# Antibody swaps against an archaeal GTP-dependent dephospho-CoA kinase

The target was an archaeal GTP-dependent dephospho-CoA kinase: MISVGDVVTARLLEAGRQPDVAAIDGRTEREPIDDEIDAILDGLTGRRVRVENESATLSESLLTAIRDGVHGETDDPVTISVDGEEDLAALPAIVLAETGSSVVYGQPGEGMVHVAVDDAVTATARDLLARFDGDTDAALAILDADGPD

The starting antibody Fv, numbered sequentially along each chain: VH: DVQLQESGPSLVKPSQTLSLTCSVTGDSLRIFQLSWIRKFPGNRLEYMGFVHLVGQASYNPSLKSRISITRDTSKNQYYLDLNSVTTEDTATYYCANSKFDYWGQGTLVTVSA VL: DIVLTQSPATLSVTPGNSVSLSCRASQSVSSYLHWYQQKSHESPRLLIKYVSTLESGIPSRFSGSGSGTDFTLSINSVETEDFGMYFCQQVDVSPVTFGGGTKLEIK

A model of the two together, with the target as the first chain:
Amino acid sequence: MISVGDVVTARLLEAGRQPDVAAIDGRTEREPIDDEIDAILDGLTGRRVRVENESATLSESLLTAIRDGVHGETDDPVTISVDGEEDLAALPAIVLAETGSSVVYGQPGEGMVHVAVDDAVTATARDLLARFDGDTDAALAILDADGPD
Amino acid sequence: DVQLQESGPSLVKPSQTLSLTCSVTGDSLRIFQLSWIRKFPGNRLEYMGFVHLVGQASYNPSLKSRISITRDTSKNQYYLDLNSVTTEDTATYYCANSKFDYWGQGTLVTVSA
Amino acid sequence: DIVLTQSPATLSVTPGNSVSLSCRASQSVSSYLHWYQQKSHESPRLLIKYVSTLESGIPSRFSGSGSGTDFTLSINSVETEDFGMYFCQQVDVSPVTFGGGTKLEIK
């Protein structure tokens, strides 16, 4: 299970379900949701990785951190603290997850959106990633690094 | 920045399908979810539902049998279809992003014979 | 569905005075409550998110407080541009719901 967003991740923890990979807002520049959410997120265990990701971009450090968290051989959960924009992490998470996996991400106000990963959803996520500015071939190469050898 | 704008017919007859478009301009990749909200005469607001960036949708149970929210990512457009309308569906219809900090201008739809 | 009851329905105020608008939820929504302003012929404008966090560009005369079921929007020294409708919104439990609104008008 992969989660993206502070509220979604906090709700999963309250339900006793820490995700295998969580991407959360690591930033004072983003307005805090409330102190209650921050207190719940302090309960995240496992490794913590800090990355930067500017608005409307997908940085190589973010993509690498998600790939390594999803495909790494580890028993421990990974929390990725994103300085900048973490919301876009849902796209690479969908691309990297195996079919049948869950990617859960939140929107302010609705609670959780659960994406059951399949070939159609993955194809949509790859198409959206190809629209980003910058070197999309390099970005997709990072996501495919654990693919067929 | 992101800008949202609703478009579609202002008058729909009862029993027809109301079809609206929300067009997104600017930094369209900041839109992870597009929601539809309507405001009835008398100032009552109703959240109708949303469609997610990857095409999955969720609806207010009160509308579930009549509503469809879809998207076309190549056009940066989101669509609302409301089937079998009655005069009680007369409202101003808004689209908004997931954080509700960007709203369209709204479009008044009157359902009248 | 969570019902949000706003009171008063209409509040008349002389510019320069301070006001408080009430929003009461039918069950706890924790801190998942937003406030909006809507002027005539405009779309809703997000003022305050998560009870007390001002949205960027909103004047500091607006403030929010409360938790659980009882929430308050306060406007310190009302200005003529503040007249219009005010709505609360809960975002804790699906479906998202709105209050019936408070009309702020000149006395």
């Amino acid at each position: 299970m992969i989660s993206v967003g502070d509220v979604v991740t906090a709700r999963l923890l309250e339900a006793g379900r820490q995700p295998d990979v969580a991407a959360i807002d690591g930033r004072t520049e983003r307005e805090p949701i409330d102190d209650e959410i921050d207190a719940i997120l302090d309960g995240l265990t496992g490794r913590r990785v800090r990355v930067e990701n500017e608005s409307a971009t997908l940085s190589e450090s973010l993509l690498t951190a998600i790939r390594d968290g999803v495909h790494g051989e580890t028993d421990d959960p990974v929390t990725i603290s994103v300085d900048g924009e973490e919301d876009l992490a849902a796209l690479p998470a969908i691309v990297l997850a195996e079919t049948g996996s869950s990617v859960v991400y939140g929107q302010p106000g609705e609670g959780m959106v659960h994406v059951a990963v399949d070939d159609a959803v993955t194809a949509t996520a790859r198409d959206l990633l190809a629209r980003f500015d910058g070197d999309t071939d390099a970005a997709l190469a990072i996501l495919d690094a654990d693919g067929p050898d | 920045d992101v800008q949202l704008q609703e478009s579609g017919p202002s008058l729909v007859k009862p029993s027809q399908t109301l079809s609206l478009t929300c067009s997104v301009t600017g930094d369209s990749l900041r839109i992870f979810q597009l929601s539809w909200i309507r405001k009835f005469p008398g100032n009552r607001l109703e959240y109708m539902g949303f469609v997610h960036l990857v095409g999955q949708a969720s609806y207010n149970p009160s509308l579930k049998s009549r509503i469809s929210i879809t998207r076309d990512t190549s056009k940066n457009q989101y669509y609302l279809d409301l089937n079998s309308v009655t005069t009680e569906d007369t409202a101003t219809y808004y689209c908004a992003n997931s954080k509700f900090d960007y709203w369209g201008q709204g479009t008044l739809v009157t359902v009248s014979a | 569905d969570i019902v949000l009851t706003q009171s008063p329905a209409t509040l008349s105020v002389t510019p320069g005075n301070s006001v408080s608008l009430s929003c009461r939820a039918s069950q706890s929504v924790s801190s998942y409550l937003h406030w909006y302003q809507q002027k005539s012929h405009e779309s809703p404008r997000l003022l305050i998110k998560y009870v007390s966090t001002l949205e960027s560009g909103i004047p500091s005369r607006f403030s929010g407080s409360g938790s659980g079921t009882d929430f308050t929007l306060s406007i310190n020294s009302v200005e003529t541009e503040d007249f219009g409708m005010y709505f609360c919104q809960q975002v804790d439990v699906s479906p998202v719901t709105f209050g019936g609104g408070t009309k702020l008008e000149i006395k």

All structures and outcomes here were computed, and none was tested by experiment.

## Light-chain T53H and V91H

Let's begin with two light-chain swaps. Thr53, in CDR-L2, had no lasting target contact, while Val91, in CDR-L3, brushed target Gly109 and Glu110. Predicted affinity decreased. This candidate could not be placed reliably on the target, so the cause was unclear. The starting design remained the current lead.

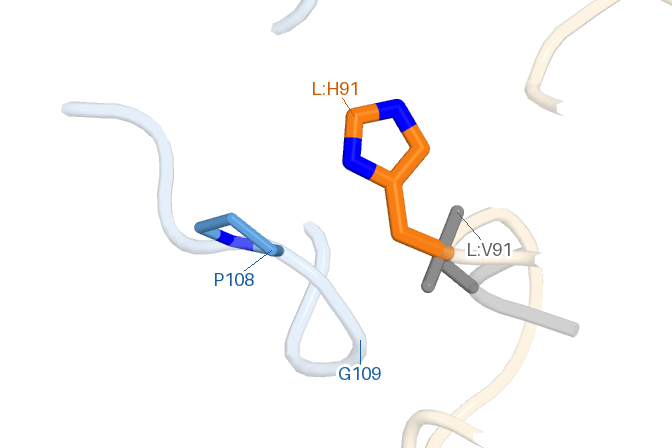
Light-chain V91H near target Pro108 and Gly109, with the old side chain gray, the new one orange and target residues blue. Throughout, dashed lines are the polar contacts of just the one model drawn; only those that persist from model to model count as bonds in the text.

## Heavy-chain V54L and light-chain V93D

Heavy-chain Val54, in CDR-H2, only grazed a largely hydrophobic target patch including Leu91, Ile94 and Val115. Light-chain Val93 had no regular partner. The pair was expected to help, and became the current lead.

The pose shifted, and heavy-chain Leu54 packed against target Ile94 and Tyr105, while light-chain Asp93 just reached target Gly109. Leucine's extra length plausibly suited the patch, though neither swap was tested alone.

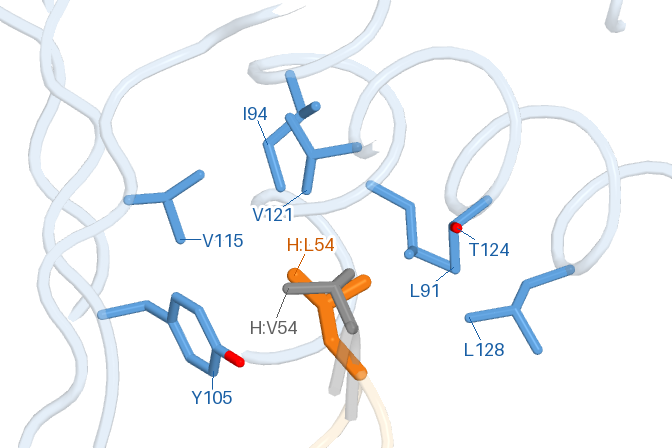
Heavy-chain V54L among target Leu91, Ile94, Tyr105 and Val115.

## Heavy-chain L54F and light-chain V91N

Heavy-chain Leu54 now rested on target Ile94 and Tyr105, and light-chain Val91 shared a backbone hydrogen bond with target Gly109. Replacing them was computed to be unfavorable.

Heavy-chain Phe54 reached further, adding target Leu91, Val121, Thr124 and Ala125, and light-chain Asn91 kept the backbone bond. But heavy-chain Leu53 came away from target Leu88. Perhaps the ring filled the patch at its neighbor's expense.

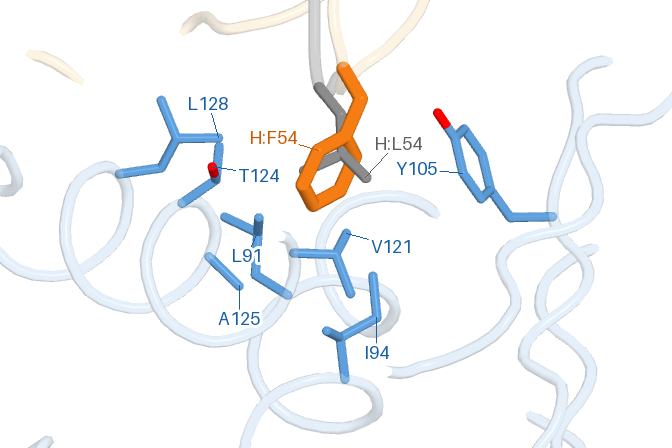
Heavy-chain L54F with target Leu91, Ile94, Tyr105, Val121, Thr124 and Ala125.

## Light-chain D93L and P95F

In CDR-L3, light-chain Asp93 and Pro95 each skimmed target Gly109. These swaps were expected to hurt.

Light-chain Leu93 packed on target Val7, Arg11 and Gly111 and made new backbone bonds, while Phe95 gained little. However, light-chain Val91 lost its bond to target Gly109, and heavy-chain Gln33 lost its bond to target Asp87. Removing the proline may have reshaped the loop.

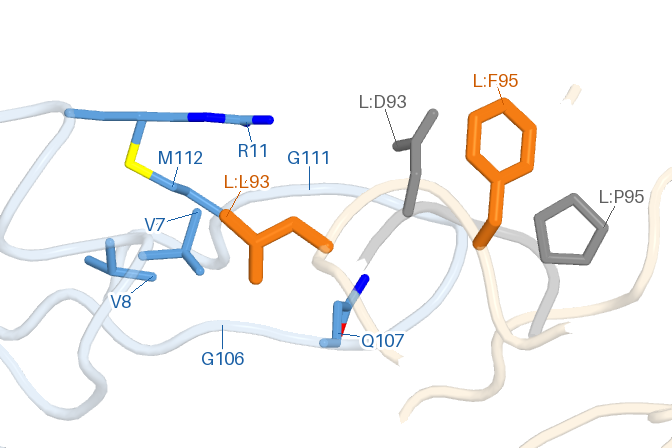
Light-chain D93L and P95F near target Val7, Arg11 and Gly111, with the old binder laid onto the new pose.

## Heavy-chain F50A and L54Y

Both heavy-chain residues sat in CDR-H2, Phe50 against target Glu110 and Leu54 against target Ile94 and Tyr105. Predicted affinity fell sharply, and no dependable pose emerged. Stripping away one ring could have left a gap, and tyrosine could have crowded the hydrophobic patch.

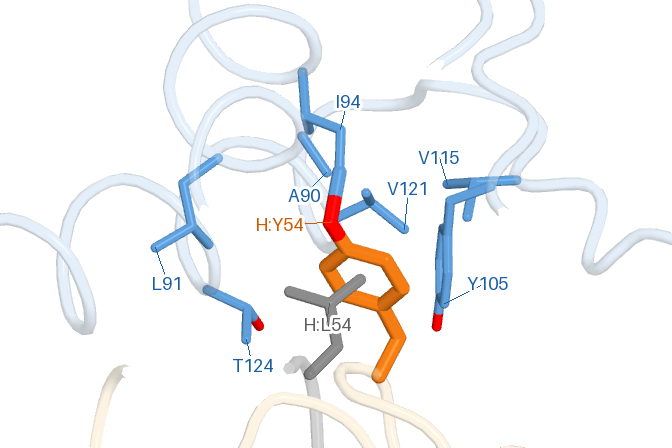
Heavy-chain L54Y with target Leu91, Ile94, Tyr105 and Val115.

## Heavy-chain H52F and D101N

Heavy-chain His52 lay against the target's strands at Tyr105, Glu110, Gly111 and Val113, hydrogen-bonding to the Glu110 backbone. Heavy-chain Asp101, in CDR-H3, made no persistent contact. Predicted affinity increased, and both swaps were carried forward.

Heavy-chain Phe52 gave up that bond and covered target Tyr105, Gly106, Glu110 and Val113. Heavy-chain Asn101 stayed clear of the target, but nearby Lys99 regained a salt bridge with target Asp87. A nonpolar ring may have suited the strands, and shedding a negative charge may have suited this acidic target.

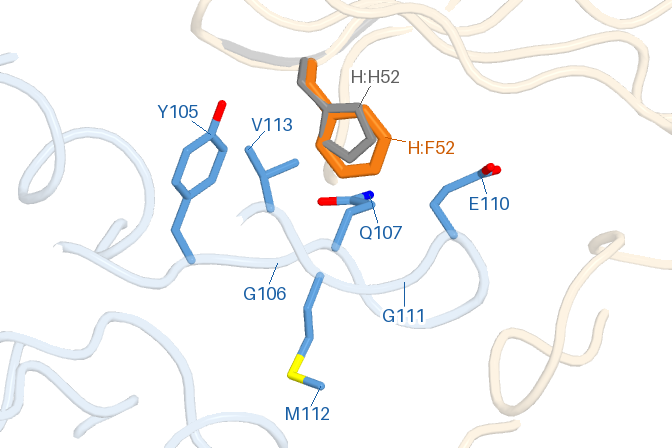
Heavy-chain H52F against target Tyr105, Gly106, Glu110 and Val113.

## Heavy-chain F52Y and K99I

Heavy-chain Phe52 covered those strands, while Lys99 formed salt bridges with target Glu86 and Asp87. Here the computed effect was unfavorable.

Heavy-chain Tyr52 bonded to the target's Glu110 backbone but stopped packing on Tyr105 and Gly106. Heavy-chain Ile99, having no charge, could not keep the salt bridges. Either loss could have mattered.

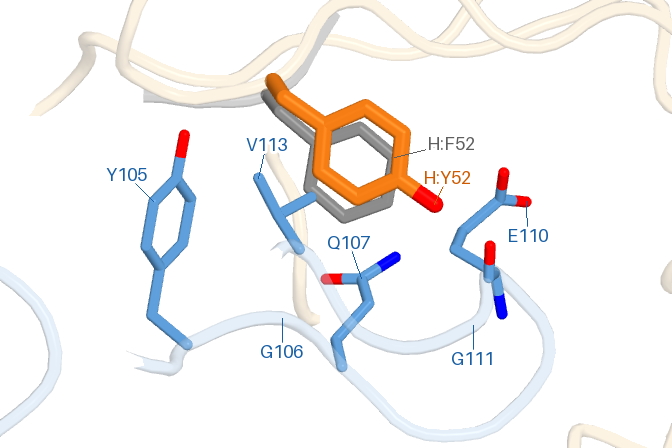
Heavy-chain F52Y with target Tyr105, Gly106, Glu110 and Val113.

## Heavy-chain R30K and light-chain Y50G

Heavy-chain Arg30, in CDR-H1, packed on target Arg131 and Phe132 and bonded to the former's backbone. Light-chain Tyr50 lightly touched target Pro108. Predicted affinity hardly moved, so the current lead stayed.

Heavy-chain Lys30 preserved those contacts and added a salt bridge to target Asp133, while light-chain Gly50 lost touch. The swaps may have been minor, or may have offset each other.

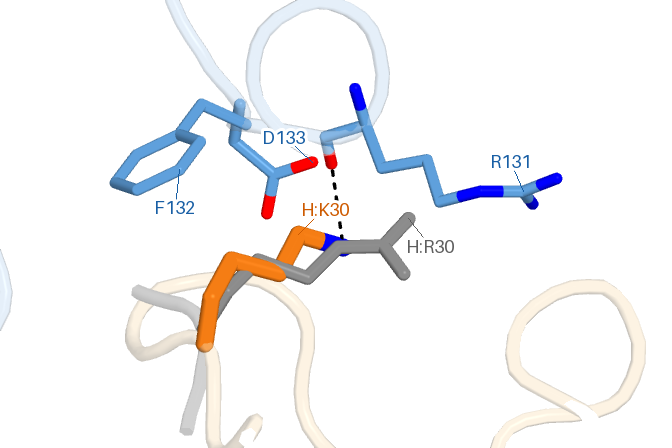
Heavy-chain R30K beside target Arg131, Phe132 and Asp133.

## Heavy-chain Q56S and light-chain D92E

Heavy-chain Gln56 hydrogen-bonded to target Tyr105, and light-chain Asp92 grazed target Gly109. This candidate was computed to be roughly neutral and was not kept.

Heavy-chain Ser56 lost the bond, and light-chain Glu92 made only glancing contact with target Arg11 and Gly109. Apparently the bond was not essential, and a longer acid offered little.

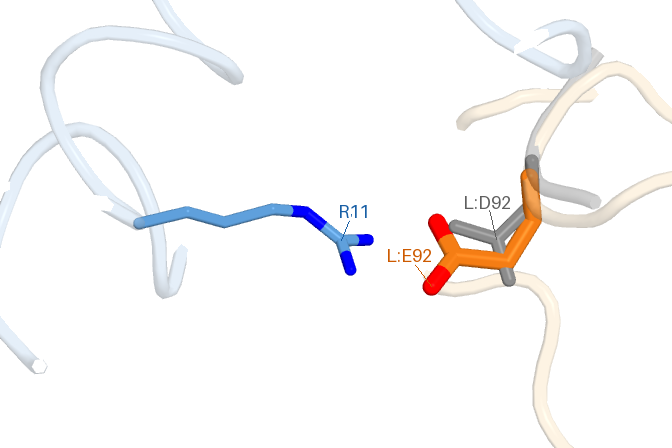
Light-chain D92E near target Arg11.

## Heavy-chain R30K and light-chain D92L

Heavy-chain Arg30 still leaned on target Arg131 and Phe132, and light-chain Asp92 still grazed target Gly109. Predicted affinity increased greatly, making this the current lead.

Light-chain Leu92 packed against Val7 and Ile37, hydrophobic residues on target helices, and heavy-chain Leu53 regained target Leu88. Heavy-chain Lys30 held no steady contact. Since R30K had appeared in a neutral pair, leucine's better match to that surface was the likelier explanation, though it was never isolated.

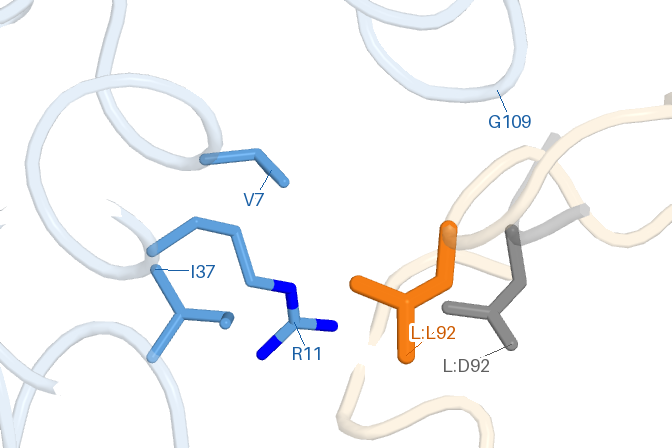
Light-chain D92L with target Val7, Arg11, Ile37 and Gly109.

## Light-chain Y32E and D93V

Light-chain Tyr32, in CDR-L1, packed on target Val7, Ile37 and Pro108, and light-chain Asp93 now formed a salt bridge with target Arg11. Swapping both was expected to hurt badly.

Light-chain Glu32 paired with target Arg27 but sat near the like charge of target Asp35. Light-chain Val93 lost the Arg11 bridge. The new ion pair probably could not repay the lost packing, the lost bridge and the repulsion.

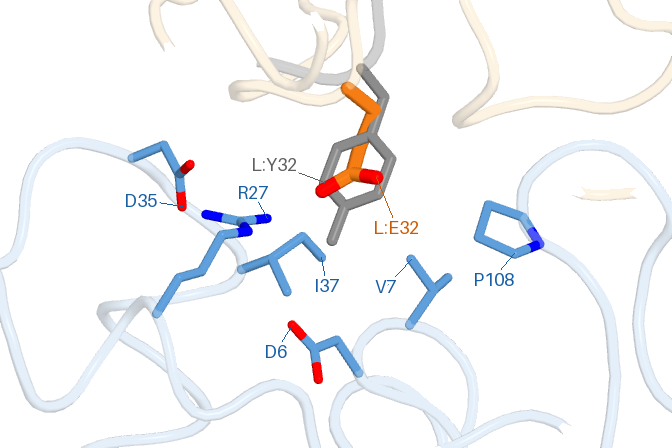
Light-chain Y32E among target Val7, Arg27, Asp35, Ile37 and Pro108.

## Light-chain Y32A and T53R

Light-chain Tyr32 again started on target Val7, Ile37 and Pro108, with light-chain Thr53 brushing target Glu31. The result was computed to be strongly unfavorable.

Light-chain Ala32 lost its hold on the target. Light-chain Arg53 bonded to the target's Glu31 backbone but pressed against target Arg27, another positive charge. Both candidates lacking the ring at light-chain position 32 fared much worse, suggesting that its packing mattered.

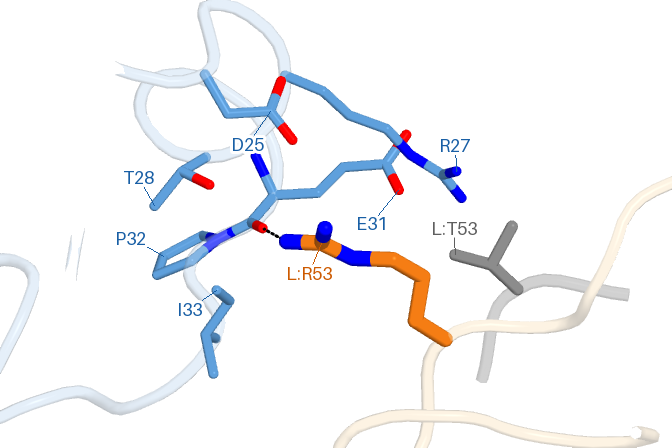
Light-chain T53R near target Arg27 and Glu31.

## Heavy-chain F52Y and light-chain S28N

Heavy-chain Phe52 lay across the target's strands, now including Gly111, and light-chain Ser28 hydrogen-bonded to target Glu36. Predicted affinity went down.

Heavy-chain Tyr52 kept most of the packing and bonded to the target's Glu110 backbone, but heavy-chain Ser58 lost its own bond there. Light-chain Asn28 no longer bonded to target Glu36. Tyrosine had now appeared twice without benefit, hinting that its hydroxyl added little.

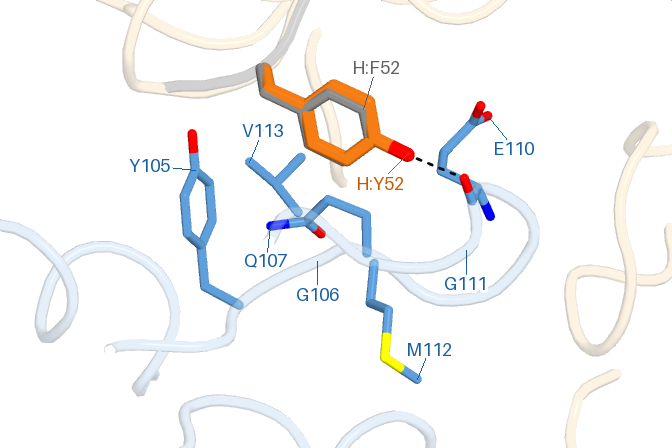
Heavy-chain F52Y against target Tyr105, Gly106, Glu110, Gly111 and Val113.

## Light-chain S31T and Y32F

Light-chain Ser31 touched and hydrogen-bonded to target Asp35, next to light-chain Tyr32 on target Val7, Ile37 and Pro108. These conservative swaps were expected to hurt. Yet both new residues kept the same partners, so the contacts did not explain the decline.

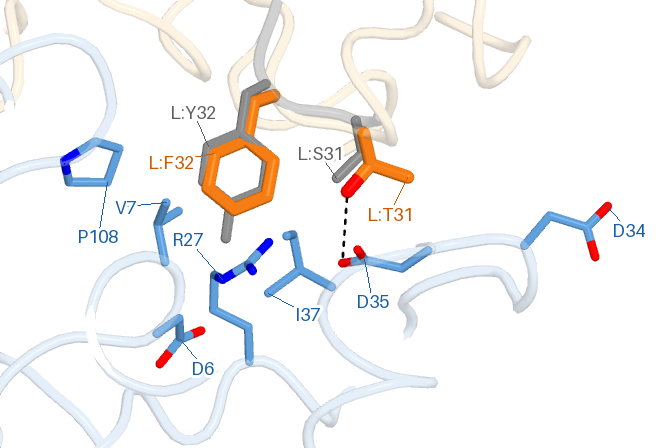
Light-chain S31T and Y32F with target Val7, Asp35, Ile37 and Pro108.

## What the predictions favored

The overall best design carried heavy-chain R30K, H52F, V54L and D101N, with light-chain D92L and V93D. Its modelled interface was confident, and its predicted affinity far exceeded the start's.

Its sequence was: VH: DVQLQESGPSLVKPSQTLSLTCSVTGDSLKIFQLSWIRKFPGNRLEYMGFVFLLGQASYNPSLKSRISITRDTSKNQYYLDLNSVTTEDTATYYCANSKFNYWGQGTLVTVSA VL: DIVLTQSPATLSVTPGNSVSLSCRASQSVSSYLHWYQQKSHESPRLLIKYVSTLESGIPSRFSGSGSGTDFTLSINSVETEDFGMYFCQQVLDSPVTFGGGTKLEIK

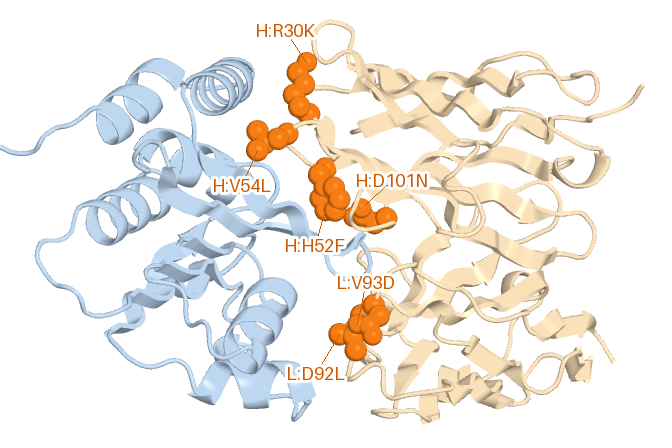
The final complex, with the target pale blue, the binder pale orange and side chains differing from the start as orange spheres.

So what did this target want? Remembering that swaps came in pairs, the predictions favored two hydrophobic footholds. On the heavy chain, Phe50 and Phe52 covered the target's strands around Tyr105 and Glu110, while Leu53 and Leu54 reached target Leu88, Leu91 and Ile94. On the light chain, Tyr32 and Leu92 shared target Val7 and Ile37.

Around these, the favored design matched charges: heavy-chain Lys99 with target Glu85 and Asp87, and light-chain Asp93 with target Arg11. Serines at light-chain positions 28 and 31 bonded to target Glu36 and Asp35, and the CDR-L3 backbone paired with target Gly109.

The predictions discouraged aromatic rings at heavy-chain position 54, tyrosine at heavy-chain position 52, removing the rings of heavy-chain Phe50 or light-chain Tyr32, and placing like charges near target Arg27 or Asp35.